The target is a DUF4426 domain-containing protein from Neptunomonas.

Target sequence: MKLLRTLFLLLLTTQVAVAEQSIETERYVIHYNAFNSSLVAPEVAQKHQLQRSRYTAMLNVAVFEKQDDGTQQAVSAMLSGEVANLMQQTQKVTFTPIKEDKALYYIGSFRFGNEEVMHLVINVQPDPNQPATIIRFDQKFYTE

Starting minibinder sequence: SKFLERTEKKDPEKAKIYRKIFKETREEVERKIEEKGANDDQRSTYYLIGFMKAMSIINQLEQ

Computed backbone of the complex, before any changes:
């Protein structure tokens, strides 16, 4: 009984770590999030050739470099992504840059079934001379 | 949208916060468009970027 409660508390601490939506390294801050494609306005999706559907999610990544003055600047990066369901069926995610002025976001898409839990892996490499940062998170999606 | 409708049902106060974030982000985009004199394609890009920023803020609050 006491040993089982100790294991339960350890599992709770690991679940909290999985919930993060940003990663900070020495030089960079990486924001990432995923959402149902139906949240994008139809005319905006059409102009950017983004597929809106009940079964399509979008993956949003932004990379910022820390400046000496304490500000952050959006920077380009090499991105690759992979998404798997619980049946270990995988998809590769291709990212398209969306930029205007000083803003730079990367958007990719993948398909899901209603109430599927998806395992997402994003490799982010802003500096080609340094190893990529690997982001792993789980998220459940609902058809809309 | 159904996202905000679901949030409204689960937590009306959180839904008010999210609607405010969407509203403020859209107003920021519209001010930038007015200042820059953006064409139709640039306007669409600004709105997409503003939306992606809003979703980033919302996801940080979900932590």
């Amino acid at each position: 009984m006491k040993l089982l409660r100790t294991l339960f508390l350890l599992l709770l601490t690991t679940q909290v770590a999985v919930a993060e939506q940003s990663i900070e390294t020495e030089r960079y801050v990486i924001h990432y999030n995923a959402f149902n494609s139906s949240l994008v306005a139809p005319e905006v999706a059409q102009k950017h050739q983004l597929q809106r559907s009940r079964y399509t999610a979008m993956l949003n990544v932004a990379v910022f470099e820390k400046q000496d003055d304490g500000t952050q600047q959006a920077v380009s990066a090499m991105l690759s992504g992979e998404v798997a369901n619980l049946m270990q069926q995988t998809q590769k995610v291709t990212f398209t840059p969306i930029k205007e002025d000083k803003a730079l976001y990367y958007i990719g898409s993948f398909r899901f079934g209603n109430e599927e839990v998806m395992h997402l892996v994003i490799n982010v490499q802003p500096d080609p001379n340094q190893p990529a940062t690997i982001i792993r998170f789980d998220q459940k999606f609902y058809t809309e | 949208s159904k996202f905000l409708e679901r949030t409204e049902k689960k937590d009306p106060e959180k839904a008010k916060i999210y609607r405010k974030i969407f509203k403020e982000t859209r107003e920021e985009v519209e001010r930038k468009i007015e200042e820059k004199g953006a064409n139709d394609d640039q306007r669409s890009t600004y709105y997409l970027i503003g939306f992606m920023k809003a979703m980033s803020i919302i996801n940080q609050l979900e932590q």

All structures and outcomes here were computed, by predicting each complex and evaluating its interface, and none was measured.

## Candidate 1: K36L+Q42V

In the starting design, the first reference, binder Lys36 on helix 2 formed a salt bridge with target Asp101, and Gln42 on helix 3 rested against target Glu100. Mutating both ranked worse, and the binder could not be placed reliably. Losing the charge pair may have mattered, though neither mutation was tested alone.

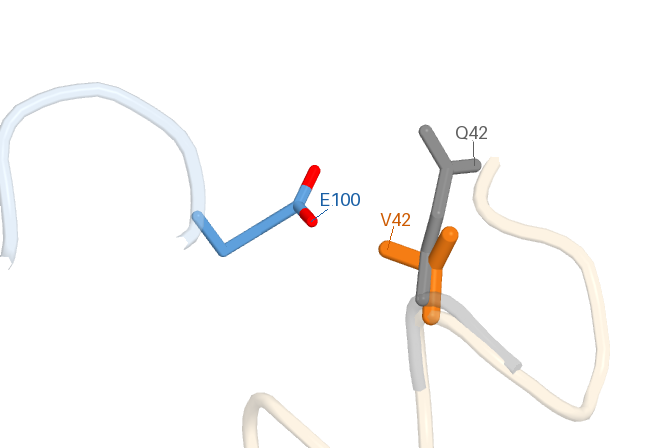
Q42V overlaid on the earlier pose near target Glu100, with the old side chain gray, the new one orange and target residues blue. Here and below, any dashes link polar atoms that lie close in one sampled model; the description keeps to bonds found in a majority of the models.

## Candidate 2: L48W

Binder Leu48, on helix 3, nestled among target Val44, His48, Leu50 and Ile98. Tryptophan was predicted to destabilize the complex. No convincing binding arrangement emerged, perhaps because the indole ring was too bulky for this largely hydrophobic pocket.

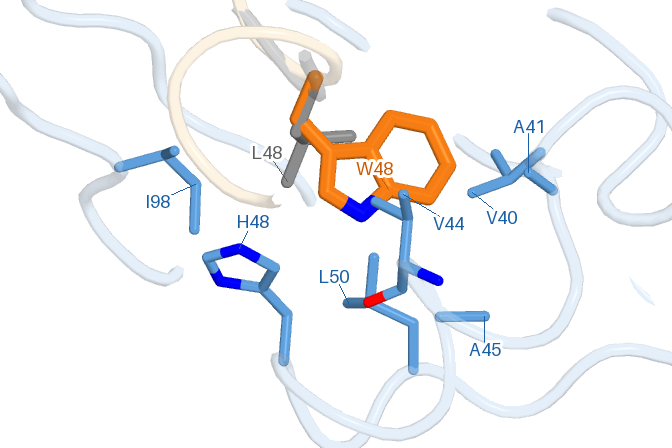
L48W overlaid on the earlier pose, with target Val44, His48, Leu50 and Ile98.

## Candidate 3: L48F

Phenylalanine, a smaller aromatic, took the place of binder Leu48 in the same pocket. It ranked worse than the reference and left the binder's position uncertain. Even a single flat ring apparently fitted less well than leucine's branched chain.

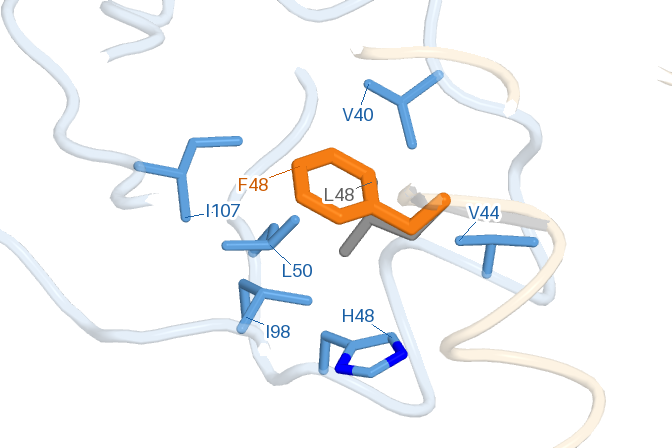
L48F overlaid on the earlier pose, with target Val44, His48, Leu50 and Ile98.

## Candidate 4: L48K

Here the binder's pocket-filling Leu48 became a flexible, positively charged lysine. The mutation was predicted to diminish binding, with no dependable pose. Burying a charge among hydrophobic side chains is costly, so the pocket probably selects for chemistry as well as shape.

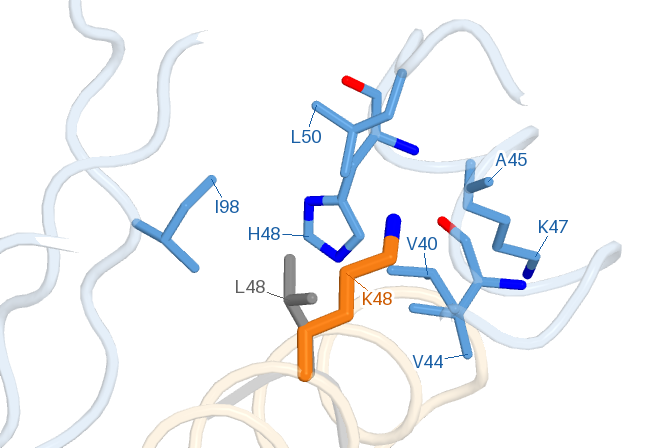
L48K overlaid on the earlier pose, with target Val44, Lys47, His48 and Leu50.

## Candidate 5: D41T

Early in helix 3, binder Asp41 made a salt bridge with target Lys47. With threonine there, the candidate ranked worse and its placement became unclear. A neutral side chain cannot complete the charge pair, which may have helped anchor the helix.

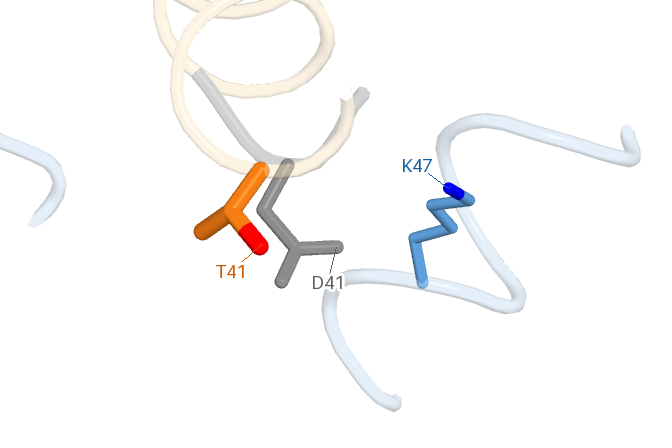
D41T overlaid on the earlier pose, with target Lys47.

## Candidate 6: I49V

Binder Ile49, on helix 3, lay against target Ile98, Glu100, Ala103 and Tyr105. Shortening it to valine left the ranking essentially unchanged, and the reference stayed. Valine reached only Glu100 and Tyr105, and binder Gln42 lost touch with Glu100, suggesting that the missing contacts contributed little.

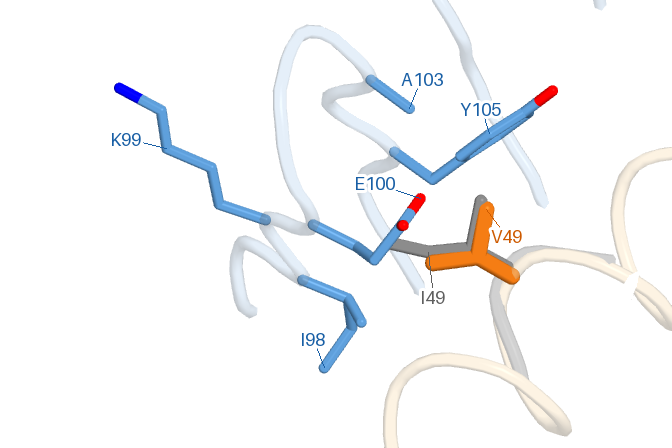
I49V with target Ile98, Glu100, Ala103 and Tyr105.

## Candidate 7: Y46F+F51Q

On helix 3, binder Tyr46 touched target Glu100 and Asp101, while binder Phe51 covered target Phe35, Leu39 and Val40. The double mutant ranked about level with the reference and was not kept.

Phe46 still met Glu100, and Gln51 touched Val40 and hydrogen-bonded to the backbone of target Ala41. That bond, along with new contacts from binder Thr45, Leu48 and Met52, may have offset the lost packing.

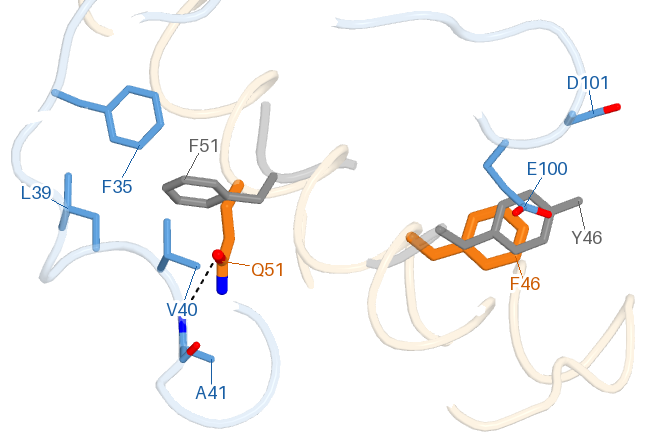
Y46F+F51Q with target Phe35, Leu39, Val40, Ala41, Glu100 and Asp101.

## Candidate 8: M52Y

Binder Met52 reached from helix 3 to Asn60, Tyr105 and Ile107 on the target's strands. Tyrosine was predicted to destabilize the complex, and the model gave no trustworthy pose. Its rigid ring may not have fitted where methionine could bend.

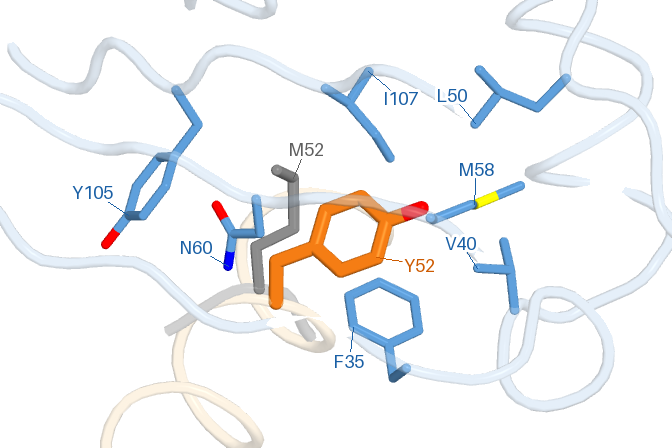
M52Y overlaid on the earlier pose, with target Asn60, Tyr105 and Ile107.

## Candidate 9: F51I+M52I

Isoleucine replaced both binder Phe51, which faced target Phe35, Leu39 and Val40, and binder Met52, which faced target Asn60, Tyr105 and Ile107. This candidate ranked far better and became the reference.

Ile51 held on to Phe35 and Leu39, while Ile52 kept methionine's partners and added Phe35. Binder Tyr46 gained a hydrogen bond to target Glu100, although binder Gln42, Leu48 and Ile49 each gave up a previous contact. Compact, branched side chains may have seated the helix more snugly, but neither mutation can be credited alone.

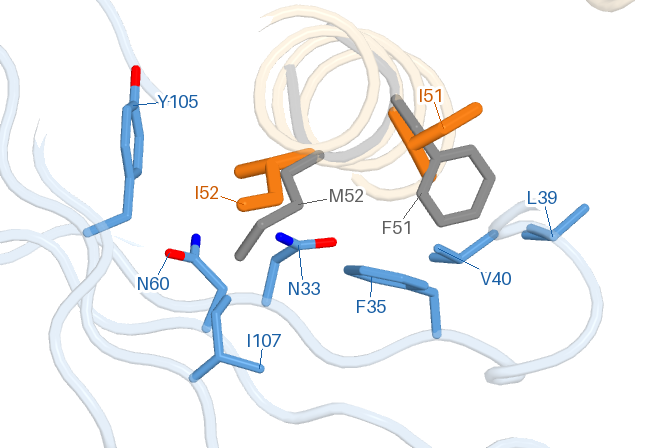
F51I+M52I, with the old binder overlaid on the new pose, beside target Phe35, Leu39, Asn60, Tyr105 and Ile107.

## Candidate 10: I17E

Binder Ile17, on helix 2, had no consistent contact with the target. Glutamate made little difference to the ranking and was dropped. It found no lasting partner either, which may explain the tolerance. Elsewhere, binder Lys32 gained a salt bridge to target Glu100, and binder Asn59 lost a hydrogen bond to target Asn33.

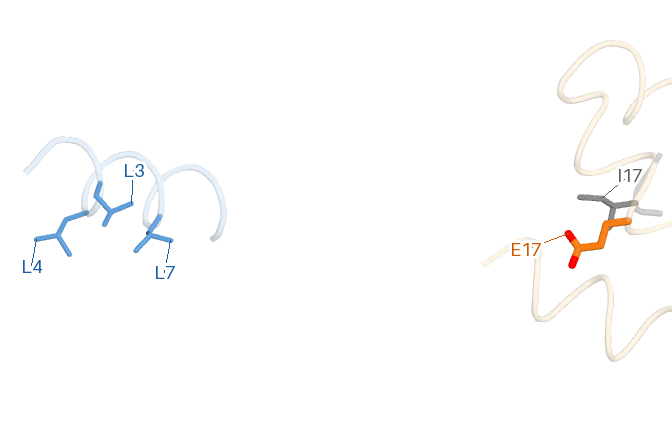
I17E with target Leu3, Leu4 and Leu7.

## Candidate 11: I21M

A turn further along helix 2, binder Ile21 also lacked a regular partner on the target. Methionine ranked about the same, leaving the reference in place. It too made no persistent contact, so this position probably adds little to the interface.

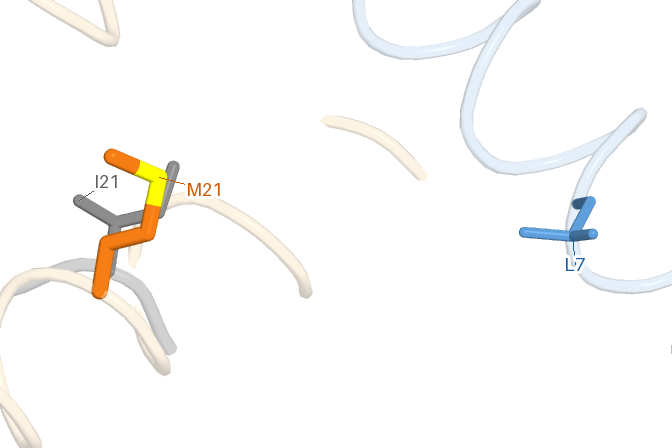
I21M with target Leu7.

## Candidate 12: M55Q+Q60K

On helix 3, binder Met55 leaned on target Phe35 and Leu39, and binder Gln60 grazed target Glu20. Together, the mutations were predicted to diminish binding.

Gln55 kept the same partners, Lys60 only brushed target Ala19, Gln21 and His31, and binder Asn59 lost its hydrogen bond to target Asn33. A polar amide probably suited the hydrophobic patch less well than methionine, though the lysine could also have been responsible.

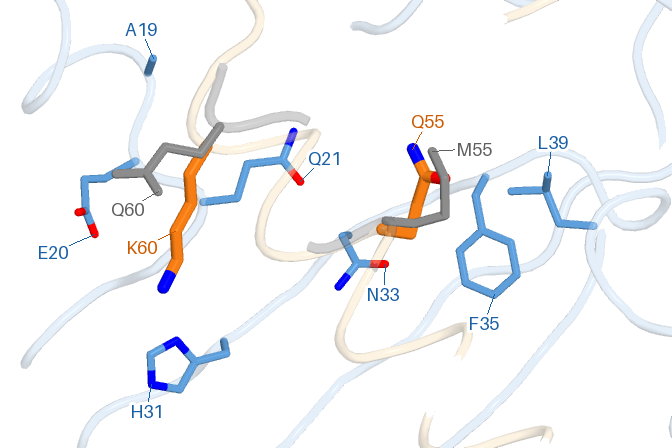
M55Q+Q60K with target Glu20, Gln21, His31, Phe35 and Leu39.

## Candidate 13: Q63M

Gln63, the binder's last residue, had no stable hold on the target in the reference. Swapping in methionine hardly moved the ranking, and it was not adopted. Met63 did settle against target Glu20 and Gln21, but packing by a loose chain end may be worth little.

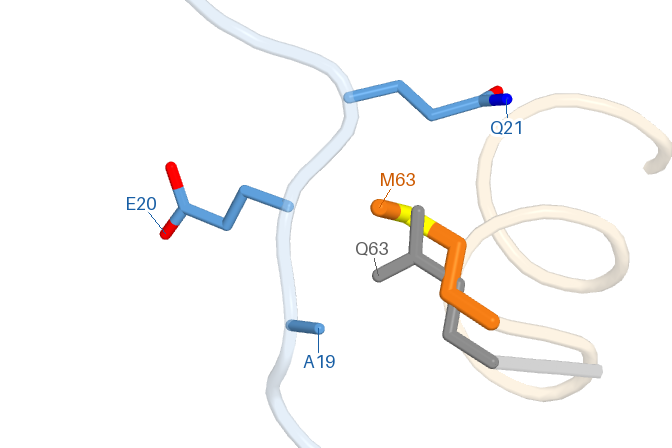
Q63M with target Ala19, Glu20 and Gln21.

## Candidate 14: I51L

Binder Ile51 sat against target Phe35 and Leu39. Its isomer leucine was predicted to boost binding, making this the new reference.

Leu51 kept both partners and also reached target Val40. Binder Leu48 moved from Val40 back to target Val44, and binder Ile52 lost target Ile107. Since Phe51 and Gln51 had also touched Val40, the likely advantage was leucine's overall fit to the patch.

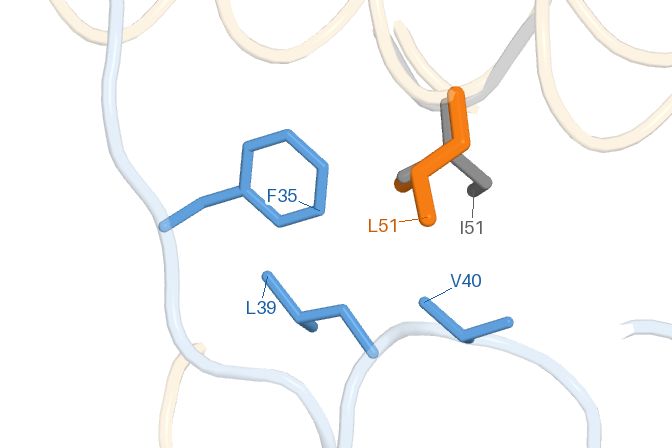
I51L with target Phe35, Leu39 and Val40.

## Candidate 15: L48Y+Q60I

Binder Leu48 occupied the pocket of target Val44, His48, Leu50 and Ile98, while binder Gln60 skimmed target Gln21. The pair of mutations ranked far worse, with no reliable placement of the binder. Earlier results with aromatics at position 48 make tyrosine the likelier cause, although its effect was not isolated.

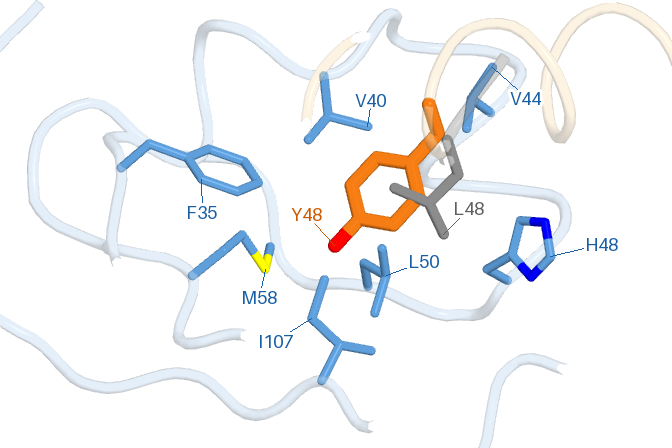
L48Y overlaid on the earlier pose, with target Val40, Val44, His48 and Leu50.

## Candidate 16: Q60A

Binder Gln60, late in helix 3, made only glancing contact with target Gln21. Alanine was predicted to stabilize the complex and was carried into the reference. It had no consistent target contact, so the contacts do not explain the gain. Alanine's strong preference for helices is one possible reason.

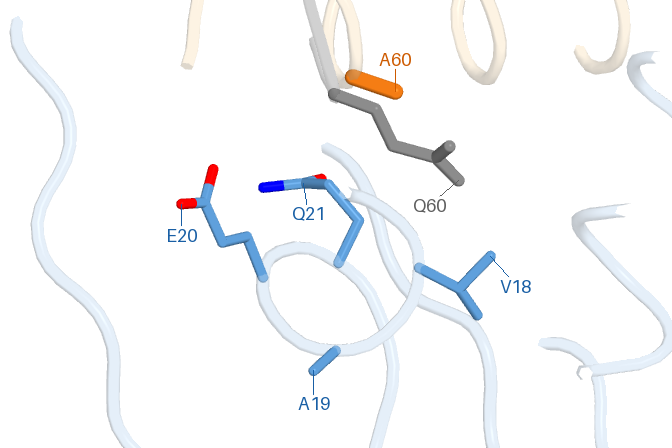
Q60A with target Val18, Ala19, Glu20 and Gln21.

## Candidate 17: K32I

From helix 2, binder Lys32 formed a salt bridge with target Asp101. The isoleucine candidate ranked far worse than the reference. Ile32 found no steady partner and the binder shifted on the target, suggesting that the charge pair had helped set its orientation.

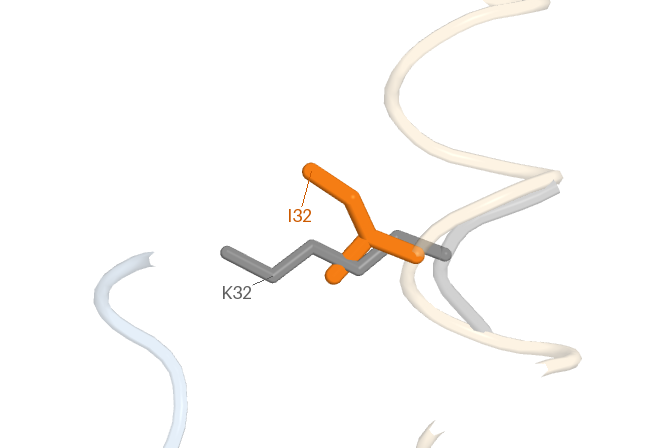
K32I, with the old binder overlaid on the new pose and no target residue close enough to draw.

## What the predictions favor

The best design was candidate 16, which carried F51L+M52I+Q60A relative to the start. It ranked far better than the starting design, and its interface was predicted with confidence.

Final sequence: SKFLERTEKKDPEKAKIYRKIFKETREEVERKIEEKGANDDQRSTYYLIGLIKAMSIINALEQ

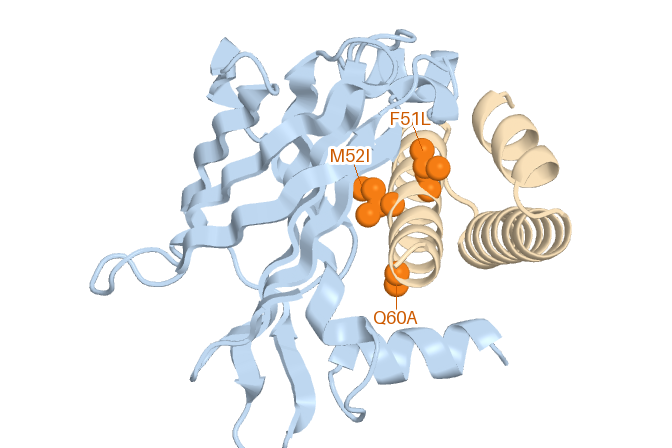
The whole final complex, with the target pale blue, the binder pale orange and the side chains that differ from the start as orange spheres.

The predictions favor a helix 3 that offers this target medium-sized, nonaromatic hydrophobic side chains. Binder Leu48 fills the pocket of target Val44, His48, Leu50 and Ile98. Binder Leu51 and Met55 cover target Phe35 and Leu39, while Ile52, tested only in a paired mutation, spans target Phe35, Asn60, Tyr105 and Ile107. Binder position 49 accepts isoleucine or valine, and position 60 prefers alanine to glutamine.

Around that core, the models favor complementary charges: binder Asp41 opposite target Lys47, and binder Lys32, probably along with Lys36, opposite target Asp101. They argue against removing those salt bridges, against an aromatic ring or lysine at binder position 48, against tyrosine at 52 and, less certainly, against a polar side chain at 55.